# Fitting a minibinder to a ribonuclease H-like protein

A protein surface that mixes oily and charged side chains poses a double problem: a binder must cover the nonpolar parts closely while leaving the charges near water or a suitable partner. The site studied here, on a ribonuclease H-like protein from an unclassified Caudoviricetes virus, was such a surface, formed mostly by helices.

Target sequence: MLNGYTTKTANPLFWAMLKAAHRKGEGSPLMLDRTIIGIDPGETTGFGFRKYMDAERFELHMKQIPTKDRYQGALAIRREISAIRQSGGINPLVVCEDYRVYGHKTEQHAWAGLHTPKLIGAIEFFCAEMDIPMVFPMAIEGKSWATDDMLKQWGLYDPGMKHARDASRHIVTRTFFGKDTG

Starting minibinder, 65 residues: MRRLTRREARRLRREALRFVRRLRRRFPGVPALDILEEVLETGGDENAVSVMRILIAFARRRARR

Predicted structure:
């Protein structure tokens, strides 16, 4: 059972742009045939998904998962992925934002800064166990396409959930440009 | 924003088409511009305002007009 999600429905501009992208040879329209799960890992994890929908209906489901406790947080994420699959989330792909260590962040997080990489490692293990493929885009990939302004123009913007928005950018960007149809 | 008349929307669509074509010449190989041009060419006038806003934001980010 899927609980606690905020759902946004894409407007006609989103569909016009998506059809135009695929008509121009960007990505693959077959990406619409799979479930895309987006994850922005951290102490508060952005989590979202969209399932295969009948023609011209894109629903983006979003929430934030408390993951400050890395162990219980990872188990919560596993539960959500399992529930999505059990609720008709066919052929899932997990799109998890890549963790990058920048020089100044490394200095700031030397002793406590391993939370996010360890959380990602646990998610990776669970996905491997469930035979669910994962990809790891950099933050800029989602932010370059699915900006806050674009999310607003598409009707997919939620003002209160920054981390869920960051996960959503990856879901949307993969829907447009992904070729992981498999 | 106030809804445009049909005439205003058609004019704006034509203006947006001219603008996206200029941007494509200045920044070749940008998929976003190809996509937005296709939206304007194949759609009605209803997306003109939204596409124009997107094009203006794109031009501002590139610091060129």
């Amino acid at each position: 059972m899927l609980n606690g999600y905020t759902t946004k429905t894409a407007n006609p501009l989103f569909w016009a742009m998506l059809k135009a992208a695929h008509r121009k040879g960007e990505g693959s329209p077959l990406m619409l045939d799979r479930t895309i799960i987006g994850i922005d890992p951290g102490e508060t994890t952005g989590f979202g998904f969209r399932k295969y929908m009948d023609a011209e209906r894109f629903e983006l489901h979003m929430k934030q998962i408390p993951t400050k406790d890395r162990y219980q947080g990872a188990l919560a994420i596993r539960r959500e992925i399992s529930a999505i699959r059990q609720s008709g989330g066919i052929n899932p792909l997990v799109v998890c934002e890549d963790y990058r260590v920048y020089g100044h962040k490394t200095e700031q997080h030397a002793w406590a800064g391993l939370h996010t990489p360890k959380l990602i490692g646990a998610i990776e293990f669970f996905c491997a166990e469930m035979d669910i493929p994962m990809v790891f885009p950099m933050a800029i990939e989602g932010k370059s396409w699915a900006t806050d302004d674009m999310l607003k123009q598409w009707g997919l913007y939620d003002p209160g959930m920054k981390h869920a928005r960051d996960a959503s950018r990856h879901i949307v960007t993969r829907t447009f440009f992904g070729k992981d149809t498999g | 924003m106030r809804r445009l008349t049909r005439r205003e929307a058609r004019r704006l669509r034509r203006e947006a088409l001219r603008f996206v074509r200029r941007l494509r010449r200045r920044f070749p190989g940008v998929p976003a511009l190809d996509i937005l041009e296709e939206v304007l060419e194949t759609g009605g006038d209803e997306n003109a305002v939204s596409v124009m806003r997107i094009l203006i934001a794109f031009a501002r980010r590139r610091a060129r007009r």

All structures were computer models, and all effects on binding were predicted from them rather than measured.

The binder's second helix lay against target A16, M17, A20, A21, W145 and F177 and reached the basic R23 and K24. Its third helix met target L13 and M150. Each candidate was compared with the reference, the best design up to that point. Mutations always refer to the binder.

## 1. L36W

L36, in the second helix, rested against target M17. With tryptophan there, the candidate ranked far worse than the starting design and was dropped. No reliable model of the complex emerged, which suggested that the bulky indole did not fit where leucine had.

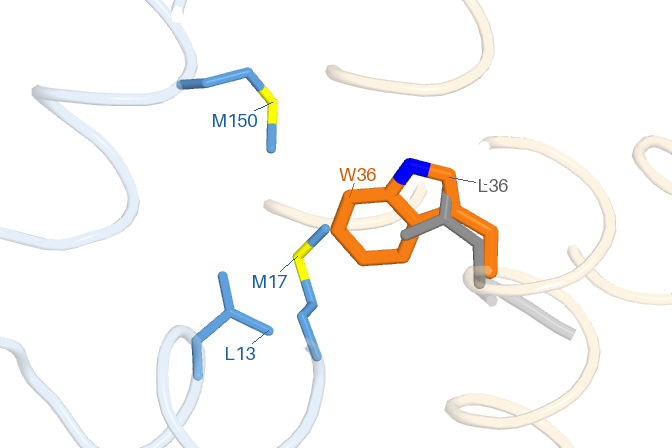
L36W near target L13, M17 and M150, with the old side chain in gray, the new one in orange and target residues in blue. Only one of the repeated predictions is pictured each time, with dashes for its possible hydrogen bonds; the text goes by what most predictions agree on, which may be fewer bonds.

## 2. A32T

Earlier in that helix, A32 touched target W145. Replacing it with threonine had a neutral predicted effect, so alanine stayed. Threonine met the same tryptophan, and its small, partly polar side chain apparently offered the ring little extra.

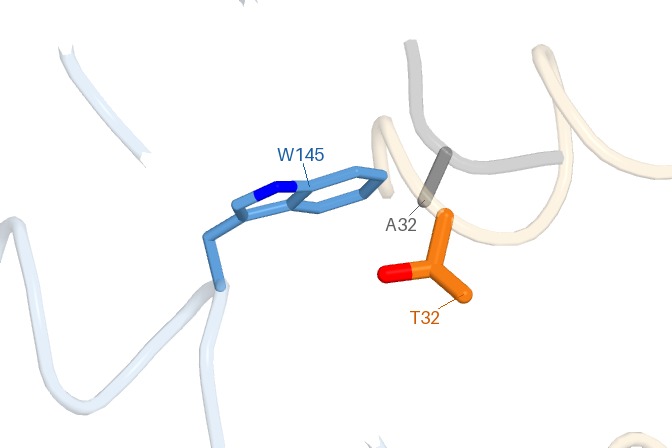
A32T beside target W145.

## 3. P31V

P31, at the start of the second helix, only grazed E26 in a target loop. The valine candidate was predicted to bind more tightly and became the reference. V31 made fuller contact with E26 and also reached target F177. Extending the nonpolar contact to this aromatic ring probably accounted for the gain.

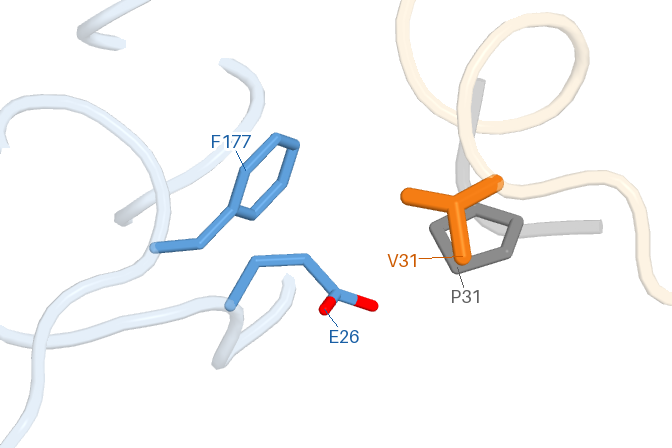
P31V with target E26 and F177.

## 4. I54S

In the third helix, I54 lay against target M150 and Q153 in the new reference. Serine had a large negative predicted effect and was rejected. It formed hydrogen bonds with Q153, including one involving backbone, but lost isoleucine's packing. Exposed polar groups can already bond to water, so the new bonds probably could not repay the cost of uncovering the methionine.

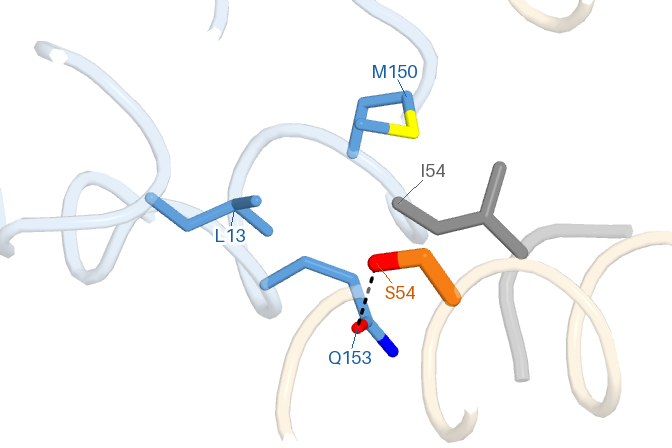
I54S with target L13, M150 and Q153.

## 5. E38D

E38, in the second helix, touched target A20 and K24 and formed a salt bridge with R23. Shortening it to aspartate left the ranking about the same, and glutamate was retained. D38 preserved these interactions, while binder T42 gained packing against R23. Either acid seemed able to reach the flexible arginine.

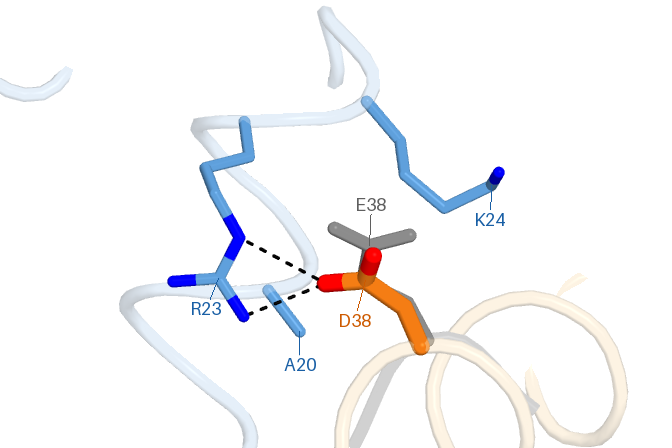
E38D with target A20, R23 and K24.

## 6. I35M

I35 sat in the second helix among target M17, A21, W145 and F177. With methionine in its place, the binder was predicted to bind much more weakly, so I35 remained.

M35 kept the other partners but lost M17. Elsewhere, binder T42 lost its hydrogen bond to R23 and binder S50 left L13, although new contacts appeared, including a salt bridge from binder E38 to K24. An unbranched, flexible chain may have filled this space less well than a compact, branched one.

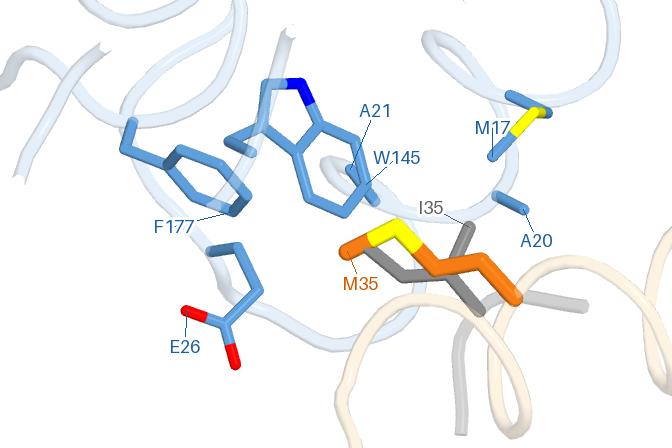
I35M among target M17, A20, A21, E26, W145 and F177.

## 7. R53M

R53, in the third helix, brushed target Q153. A methionine candidate ranked level with the reference and was not adopted. Its contact with Q153 was equally marginal, and binder S50 no longer met L13. The positive charge here appeared to contribute little.

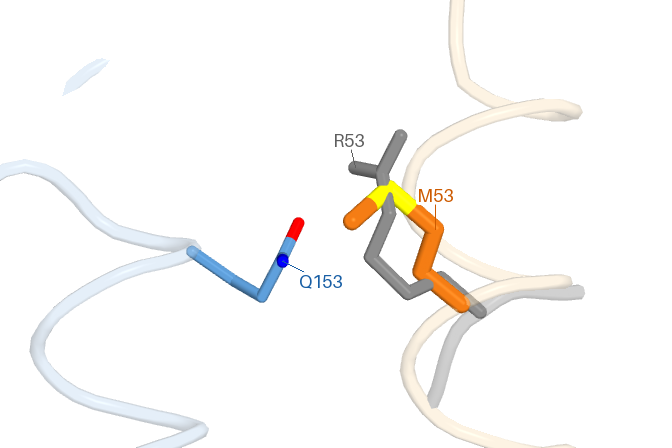
R53M near target Q153.

## 8. I35Y

Tyrosine next replaced the isoleucine that touched target M17, A21, W145 and F177. The predicted effect was strongly negative, and the mutation was discarded.

Y35 reached K24 but lost M17. Binder V31 came away from F177 and T42 lost its bond to R23, while polar contacts formed elsewhere. The large ring probably displaced its neighbours enough to spoil the overall fit.

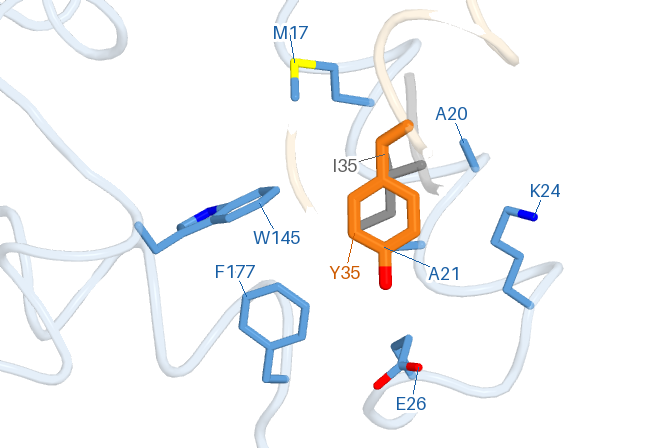
I35Y among target M17, A20, A21, K24, E26, W145 and F177.

## 9. V51F

V51, in the third helix, made only glancing contact with target L13. Phenylalanine ranked far worse and was set aside. The complex could not be modelled with confidence. One possible reason was a lack of room for the ring, since a light contact need not mean an empty cavity.

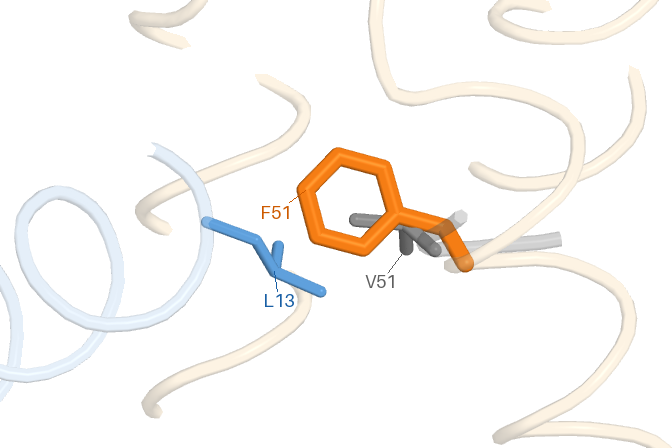
V51F near target L13.

## 10. I35L

This candidate swapped I35, with its contacts to target M17, A21, W145 and F177, for the isomer leucine. Predicted binding was essentially unchanged, and the reference kept isoleucine.

L35 held A21 and W145 but traded M17 and F177 for A20 and K24. As with methionine and tyrosine, binder E38 gained a salt bridge to K24 and T42 lost its bond to R23. Neither those shifts nor the loss of M17 could therefore explain the earlier penalties alone. A branched aliphatic side chain of this size seemed to matter more.

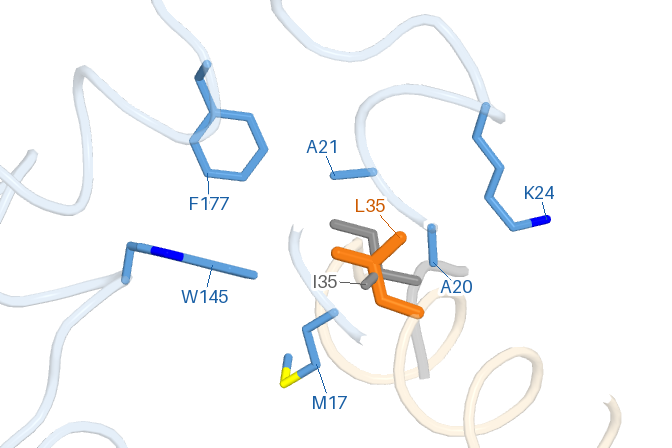
I35L among target M17, A20, A21, K24, W145 and F177.

## 11. R53K

Lysine replaced R53 at the fringe of target Q153. The ranking hardly moved, so arginine stayed. As with methionine, the contact remained faint and binder S50 parted from L13, consistent with position 53 being peripheral.

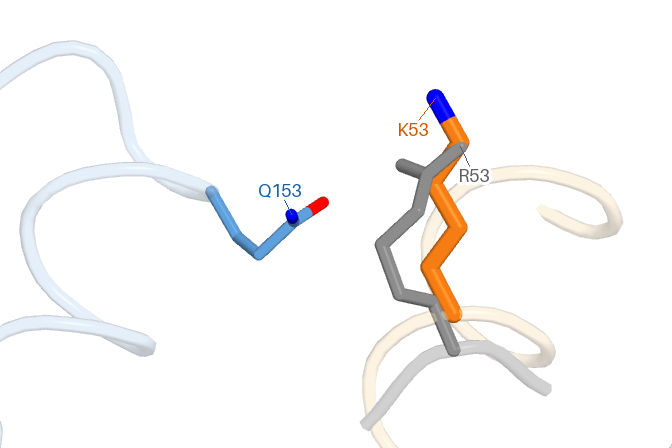
R53K near target Q153.

## 12. S50L

S50, in the third helix, sat against target L13. The leucine candidate was predicted to bind more weakly and was not kept. L50 still touched L13 and found no new partner. Pairing leucines might have seemed favorable, and the contacts did not explain the loss.

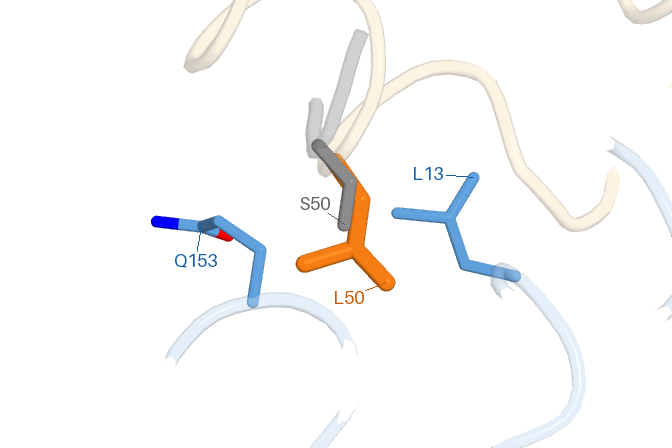
S50L with target L13 and Q153.

## 13. I35A

Alanine reduced I35, the neighbour of target M17, A21, W145 and F177, to a methyl side chain. This candidate ranked far below the reference and was rejected. It gave no trustworthy bound structure, probably because so small a group left a gap in the middle of the interface.

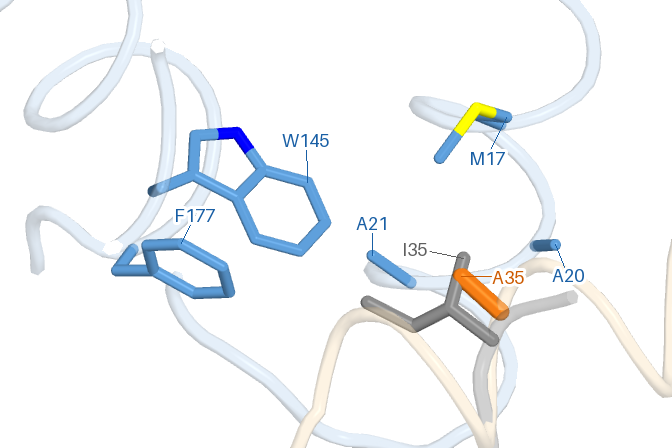
I35A among target M17, A20, A21, W145 and F177.

## 14. S50K

The serine beside target L13 was next changed to lysine. The predicted effect was negligible, and S50 remained. K50 kept the L13 contact and added a hydrogen bond to the backbone of target Q153. Its polar tip may have suited this partly exposed spot better than leucine did.

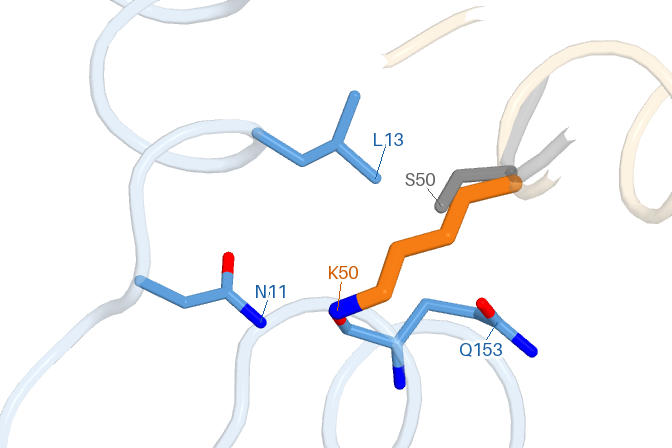
S50K with target N11, L13 and Q153.

## 15. V39I

V39, in the second helix, nestled against target A16 and M17. Isoleucine ranked worse, so valine was retained. The partners were unchanged, but the extra carbon may have crowded a place where the helices already approached closely.

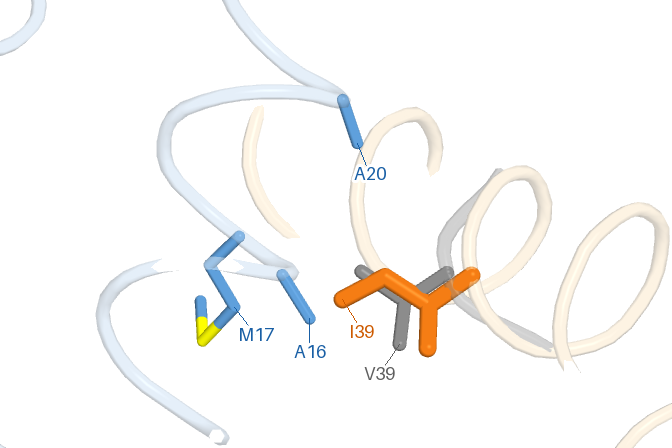
V39I with target A16, M17 and A20.

## 16. V51W

Tryptophan replaced V51, which lay just within reach of target L13. The predicted effect was large and negative, and the candidate was dropped. As with phenylalanine, no dependable complex was obtained. Together, these results suggested that an aromatic ring here disturbed either the interface or the binder's own fold.

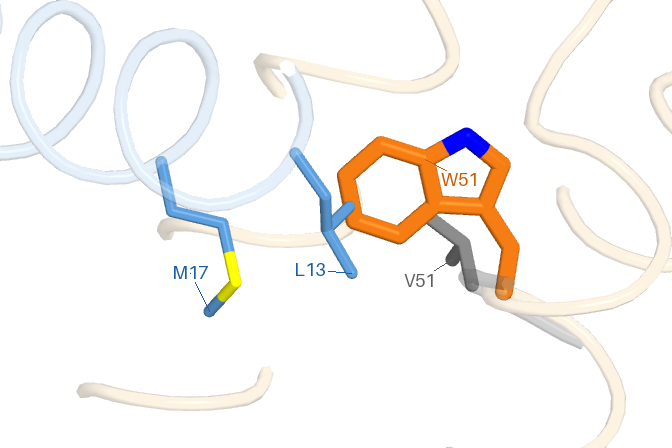
V51W near target L13 and M17.

## 17. A32L

A32, in contact with target W145, was changed to leucine. This candidate was predicted to bind more tightly and became the reference. L32 had the same partner, but its longer nonpolar side chain probably covered more of the indole than alanine or threonine could.

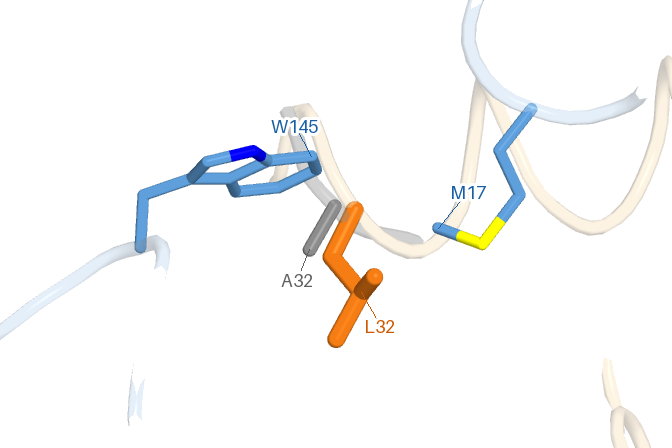
A32L with target M17 and W145.

## The final design

The best design carried P31V+A32L and ranked far better than the start. Its confidently modelled interface retained the original contacts, with binder D34 also lying against target K24.

Final sequence: MRRLTRREARRLRREALRFVRRLRRRFPGVVLLDILEEVLETGGDENAVSVMRILIAFARRRARR

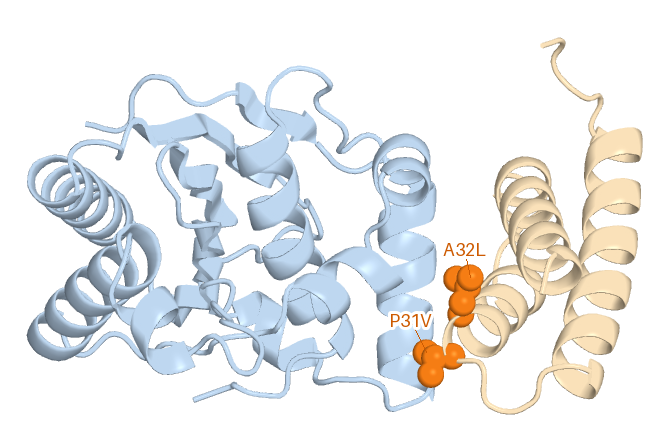
The final complex, with the target in pale blue, the binder in pale orange and the side chains changed from the start as orange spheres.

## What this target wants

The predictions favored branched aliphatic side chains on the binder's second helix: valine at 31 against target E26 and F177, leucine at 32 against W145, and isoleucine or leucine at 35 against A21 and W145. Leucine at 36 and valine at 39 covered target M17, while isoleucine at 54 in the third helix covered M150.

The polar margin was more forgiving in the models. Either acid at binder position 38 paired with target R23, position 50 accepted serine or lysine, and position 53 was indifferent to the changes tried.

The predictions argued against tryptophan at 36, large aromatics at 51, and alanine, methionine or tyrosine at 35. Isoleucine at 39 and leucine at 50 also cost predicted binding, and serine at 54 cost much more despite its hydrogen bonds. Added nonpolar contact was favored near target W145 and F177, provided the snug fit around it was preserved.